The target was a DUF2147 domain-containing protein from Shimia thalassica, of which the sequence shown may be one domain. The site spanned several β-strands and neighbouring loops, and the binder was a 124-residue nanobody.

Target sequence: MKTALRSVAIAATILTAGLAQADILGTWRTEPSDGATLDVKIAACGDALCGHVVDVNGGADASLIGTQIIKGMTGSDAAGYSGGQIFAPDTGKWYRSKISRSGNNISVSGCVAGGLICRSQIWTTR

Starting nanobody: QVQLVESGGGLVQAGDSLRLACAASGITFSDYSIGWFRQAPGKEREYIARISSSGGITYYADSVKGRYTISRDNAKNTAYLQMNSLKPEDTANYYCAAKLRKKYSLFFDEYDYWGQGTQVTVSS

Co-folded model of the target and the binder:
Amino acid sequence: MKTALRSVAIAATILTAGLAQADILGTWRTEPSDGATLDVKIAACGDALCGHVVDVNGGADASLIGTQIIKGMTGSDAAGYSGGQIFAPDTGKWYRSKISRSGNNISVSGCVAGGLICRSQIWTTR
Amino acid sequence: QVQLVESGGGLVQAGDSLRLACAASGITFSDYSIGWFRQAPGKEREYIARISSSGGITYYADSVKGRYTISRDNAKNTAYLQMNSLKPEDTANYYCAAKLRKKYSLFFDEYDYWGQGTQVTVSS
């Protein structure tokens, strides 16, 4: 009687389940700036999350495509995302950043003065 | 040398209209979006209206939406702010500013050039 094979398929599935995805992975569209938007892809990069411009819309400078605008971001939907920085193309500067998810939106911040003065945008999934 | 020169300010009564102009020189005007700002005494500068470089896209702050109209004439290198139904709380120094269209402003609006301002005073 050879009926012991029912559990073996589960073990192979378990080996791949250790790569949990952050819920903010994917492509996000920024708020409009004078009618222009950026599409930003958030992806794993080493032990952190990074974001790169993958498209521009509404007359933004096409040379922005490929620009890294998020680096060093860590966390989860439950705890929020922090420890990272965001690049502002107009100022040419990196700012401390936090990201939080709410439904199909993320709130993305840039802060100065050690995190005391912050502005944010709402990005939507693409 | 880039200049933005505002004009058309003055003293008016509540309910009146004014038209401000922003005359630009020293830039290729059609490459710039134009913003209008105002600053009342003792208050922070308020961003009130914006027009894209082509004129096809506009934005208005809630405080002025429905009363103000921004426009531009690229052939004359001039932007305009039509202000209707003026209220005493519209009293401020009004500034125009220009930003290169290709720059994406993420968090901290940074305009490349600013005018010196024109005063609007609305008496009750």

Residues were numbered sequentially along each chain, not by an antibody scheme. All structures and binding effects were computed, and experiments might show otherwise. Each mutant was built on, and compared with, the working design, meaning the best one so far.

## Mutant 1: R50K and L106R

R50K in CDR2 with L106R in CDR3 was predicted to impair binding. The mutant could not be placed reliably on the target. Binder Arg50 had only grazed target Asp34, whereas Leu106 had rested against target Ile86 and Ala88. A charged side chain may suit that nonpolar patch poorly, although neither mutation was tested alone.

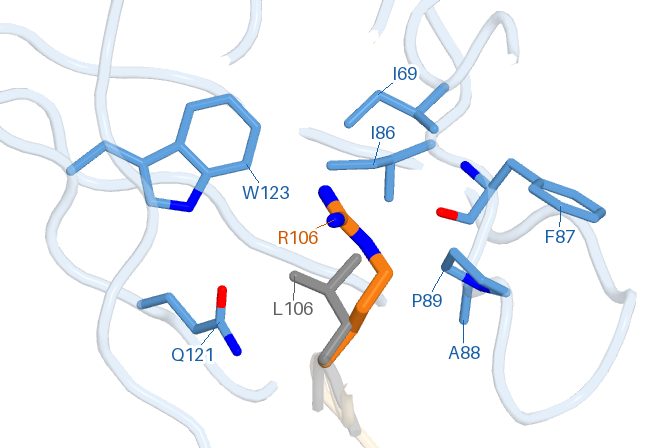
L106R near target Ile86, Ala88 and Gln121, with the old side chain in gray, the new one in orange and target residues in blue. Throughout, dashed lines are the polar contacts of just the one model drawn; the text goes by what most predictions agree on, which may be fewer bonds.

## Mutant 2: K99S and Y104F

The CDR3 pair K99S and Y104F gave a predicted loss. Binder Lys99 had hydrogen-bonded to target Ser33, and Tyr104 to target Thr30, Gln121 and the Glu31 backbone. Shortening the lysine and removing the tyrosine hydroxyl could each have mattered, but the mutant's position was too uncertain to tell.

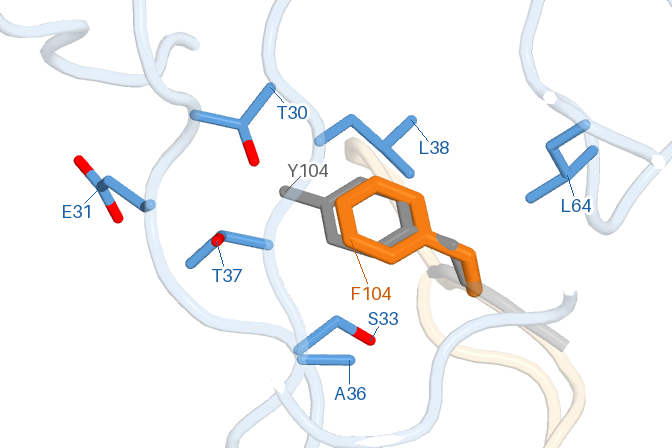
Y104F with target Thr30, Glu31, Ser33 and Leu38.

## Mutant 3: Y104P

Y104P was expected to help and was carried forward. Proline gave up the tyrosine's hydrogen bonds, kept contact with target Ala36 and Leu38, and reached Ala60. Elsewhere, binder Lys99 formed a salt bridge with target Asp90, Ser53 bonded to target Asp34, and the Ser105 backbone to target Gln121, while Leu106 left target Ile86. The tyrosine's bonds were thus dispensable, perhaps because a compact, rigid residue let the loop settle differently.

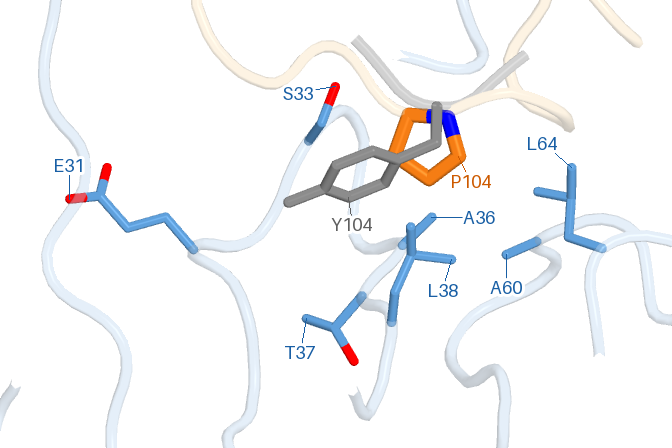
Y104P with target Ala36, Leu38 and Ala60.

## Mutant 4: K103I

The modelled interface improved with K103I, which joined the working design. In this CDR3 position, lysine had lain against target Asp90 without a salt bridge. Isoleucine kept that contact and added target Asp61, Leu64 and Pro89. Despite the nearby acids, the spot seemed to favor a branched hydrocarbon able to meet the leucine and proline.

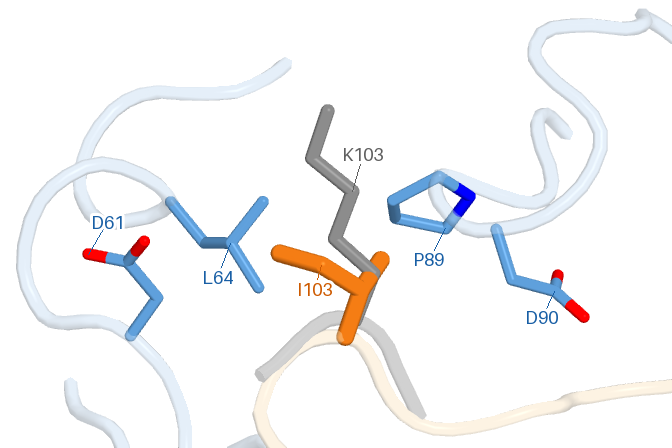
K103I with target Asp61, Leu64, Pro89 and Asp90.

## Mutant 5: I103S and F108P

Combining I103S and F108P in CDR3 caused a large predicted loss. No dependable binding arrangement emerged. Serine lacked the bulk that binder Ile103 had set against target Leu64 and Pro89, and proline removed the ring lying on target Tyr95, Gly110, Val112 and Arg119. Reduced nonpolar packing was a plausible cause, as was a constrained backbone.

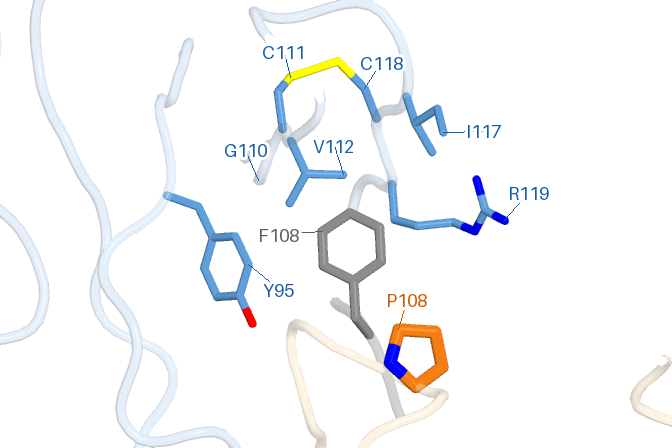
F108P, laid onto the earlier design's pose, with target Tyr95, Gly110, Val112 and Arg119.

## Mutant 6: F107Y

F107Y in CDR3 was expected to hurt. Tyrosine retained the phenylalanine's contacts with target Ile86, Val108, Ser109, Gly110 and Arg119, extended to Ser120 and Gln121, and hydrogen-bonded to the Val108 backbone. Its own backbone bonded to target Arg119, but that of binder Ser105 lost its bond to target Gln121. The added contacts did not explain the result; burying a hydroxyl may have cost more than it returned.

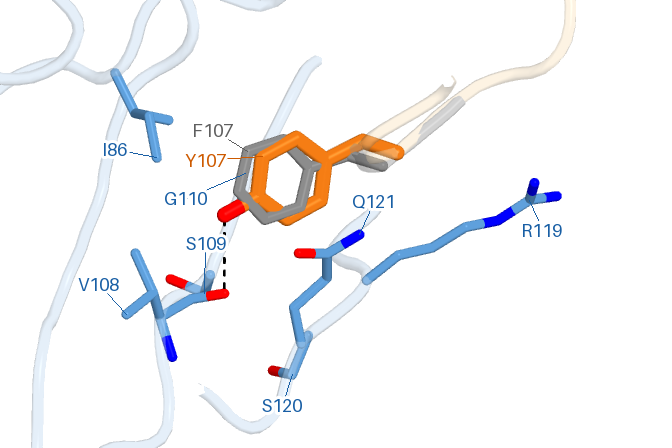
F107Y with target Ile86, Val108, Gly110, Arg119 and Gln121.

## Mutant 7: S105G and F108I

With S105G and F108I, both in CDR3, the modelled interface deteriorated sharply. Glycine kept the backbone bond to target Ser33 but lost the serine's bonds to Asp90 and Gln121. Isoleucine only brushed target Val112 and Arg119 and missed Tyr95 and Gly110, suggesting that it could not stand in for a flat ring. Binder Glu110 also lost a salt bridge to target Lys93. The two mutations' shares could not be separated.

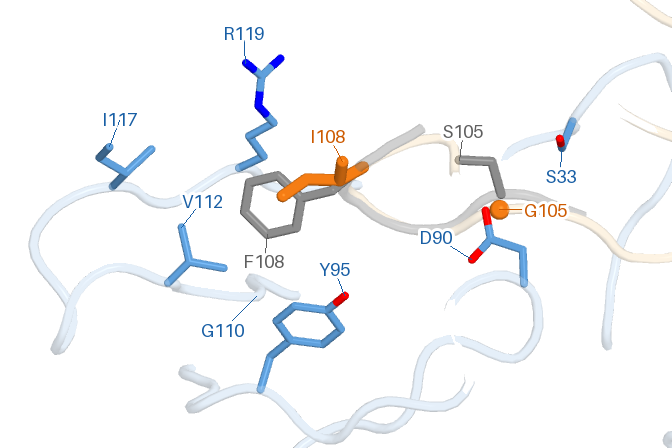
F108I and S105G with target Ser33, Asp90, Tyr95, Val112 and Arg119.

## Mutant 8: K102R and E110H

The CDR3 mutations K102R and E110H brought a predicted gain, and both were kept. Arginine preserved the lysine's backbone bond to target Asp61 and added a salt bridge to it. Histidine gave up the glutamate's salt bridge with target Lys93, stayed against Thr91, and gained packing and a backbone hydrogen bond with Asp90. Both changes made the loop less negative or better paired beside target acids, so either could have contributed.

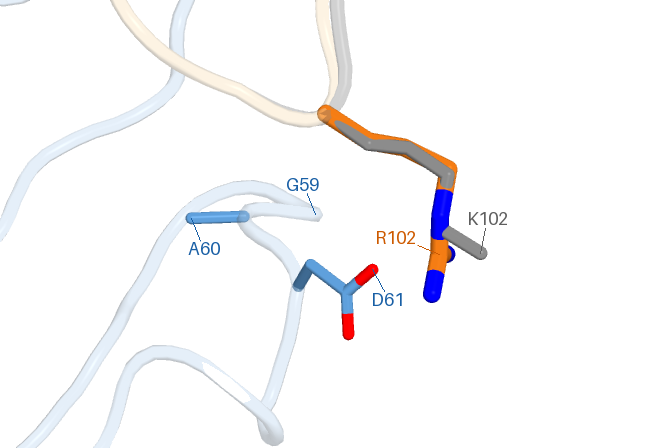
K102R with target Gly59, Ala60 and Asp61.

## Mutant 9: S52G and S53Y

S52G with S53Y in CDR2 was predicted to impair binding. Binder position 52 remained marginal to target Asp34, but tyrosine lost the side-chain and backbone bonds that Ser53 had made to this acid. Binder Arg101 also lost its salt bridge and hydrogen bond to it. A new bond from the nanobody's own Ser33 to target Asp34 apparently did not compensate.

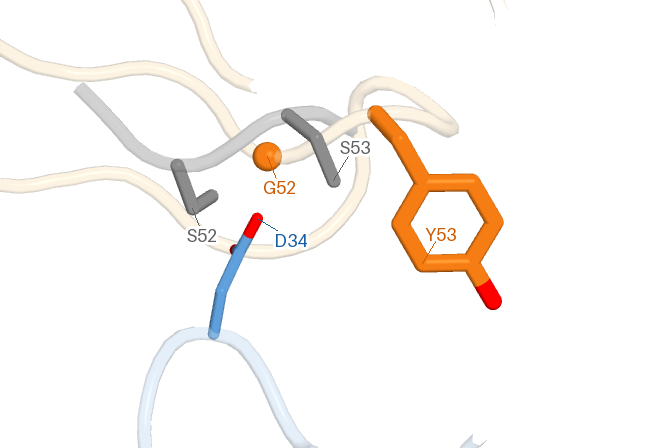
S53Y and S52G with target Asp34.

## Mutant 10: S53Y

S53Y alone gave a predicted loss. The tyrosine made no lasting target contact, and binder Arg101 again parted from target Asp34, which paired instead with binder Ser33 and Arg50. This mutation was therefore harmful in the model without S52G, probably because a small serine could bond to the acid where a bulky ring could not.

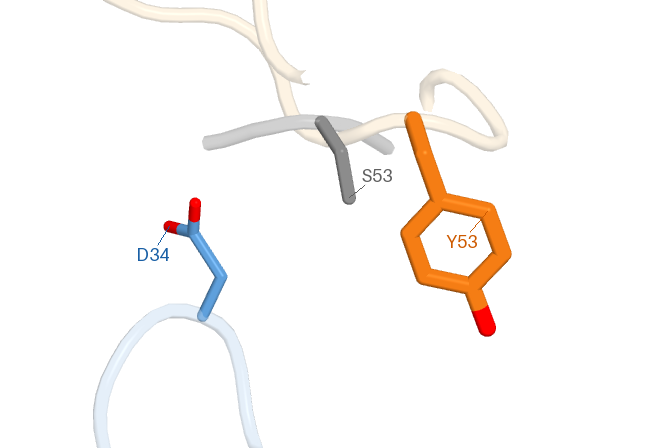
S53Y with target Asp34.

## Mutant 11: R101S and F107L

The modelled interface deteriorated with R101S and F107L in CDR3. Serine made none of the arginine's contacts with target Asp34 and Gly58, and binder Ser53 also released Asp34, although binder Ser33 and Arg50 engaged it. Leucine reached target Tyr95 but lost Ile86, Val108 and Ser120. Either the disturbed polar network or the reduced coverage of the strands could have been responsible.

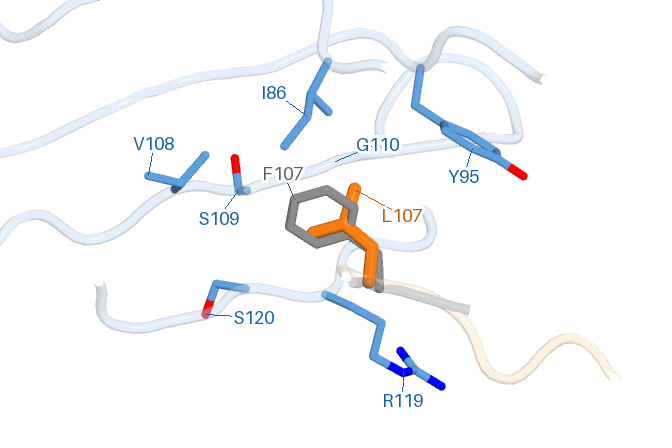
F107L with target Ile86, Tyr95, Val108, Gly110 and Arg119.

## Mutant 12: I103D and P104R

I103D with P104R was expected to hurt substantially. The mutant's placement was uncertain, so only the old CDR3 contacts offered clues. Aspartate would have put a negative charge near target Asp61 and Asp90 while removing packing on Leu64 and Pro89. Arginine would have brought a long, charged chain to where proline had met target Ala36 and Leu38.

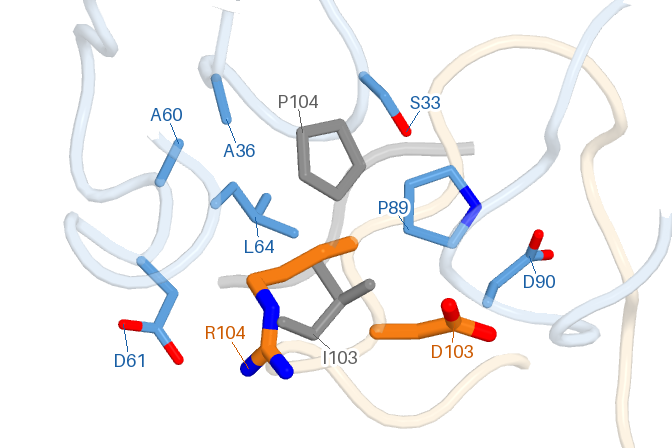
P104R and I103D with target Ala36, Asp61, Leu64, Pro89 and Asp90.

## Mutant 13: S52G and L100D

S52G in CDR2 with L100D in CDR3 was predicted to improve binding, and both entered the working design. Glycine, like serine, only skirted target Asp34, and neither residue at binder position 100 held a steady target contact. The contacts left the gain unexplained. An effect on loop shape was possible, but could not be assigned to either mutation.

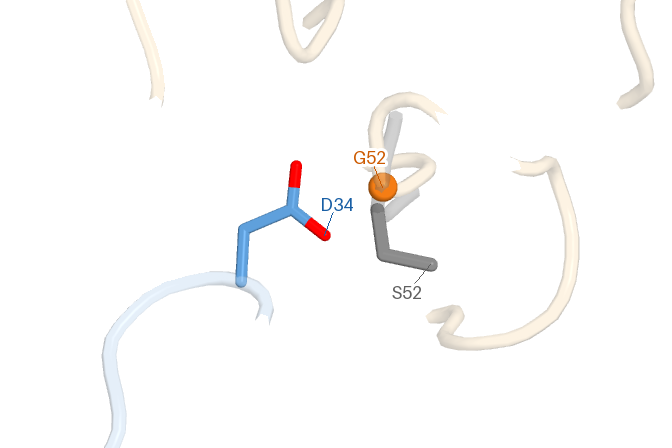
S52G with target Asp34.

## Mutant 14: D109E

D109E left predicted binding essentially unchanged and was not retained. Neither acid at this CDR3 position engaged the target consistently, so lengthening the side chain while keeping its charge presumably altered little.

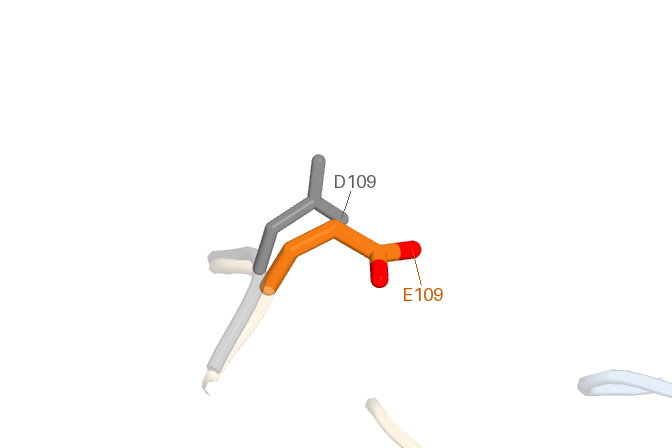
D109E, with no target residue close enough to be drawn.

## Mutant 15: R102E

R102E in CDR3 produced a large predicted loss. Glutamate kept the arginine's packing and backbone bond with target Asp61, but placed a negative charge beside that acid. Repulsion was the likely cause, since lysine and arginine had both been accommodated here.

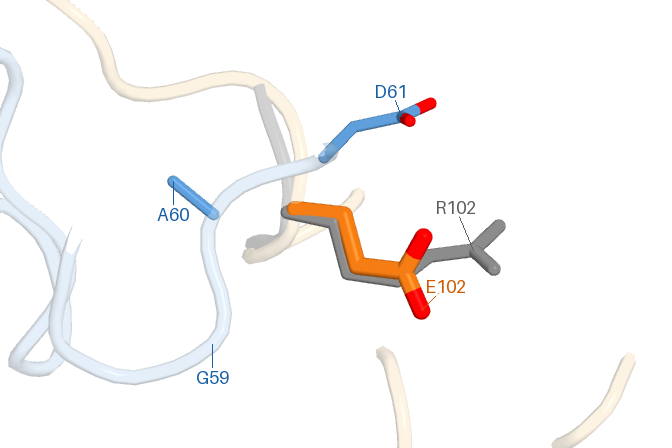
R102E with target Gly59, Ala60 and Asp61.

## The resulting design

The best design overall was mutant 13, which carried S52G, L100D, K102R, K103I, Y104P and E110H. Its predicted binding was far better than that of the starting nanobody, and its interface was modelled with confidence.

Final sequence: QVQLVESGGGLVQAGDSLRLACAASGITFSDYSIGWFRQAPGKEREYIARIGSSGGITYYADSVKGRYTISRDNAKNTAYLQMNSLKPEDTANYYCAAKDRRIPSLFFDHYDYWGQGTQVTVSS

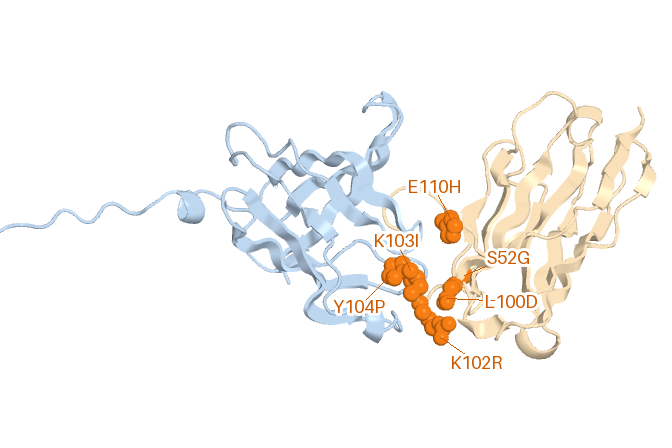
The whole final complex, with the target in pale blue, the binder in pale orange and side chains that differ from the start as orange spheres.

## What the predictions favored

CDR3 carried most of the interface, with a nonpolar centre. The predictions favored a branched hydrophobic residue at binder position 103 against target Leu64 and Pro89, and a compact proline at 104 against target Ala36 and Leu38. The target's strands were covered by binder Leu106, Phe107 and Phe108. Phenylalanine was preferred to tyrosine at 107, while the case for keeping Leu106 and Phe108 rested on double mutants.

Around this centre, the target's acids called for hydrogen-bond donors and positive charge. Binder Ser53 and Arg101 met target Asp34, while Lys99, Ser105 and His110 met target Asp90. A basic residue suited binder position 102 beside target Asp61, although the Arg102 salt bridge was absent from the final model.

The clearest things to avoid were an acid at 102, a bulky ring at 53 and an added hydroxyl at 107. Paired mutations that put charge into the nonpolar centre or shrank its side chains also fared poorly in the predictions, whereas acids were tolerated at 100 and 109, which made no steady contact with the target.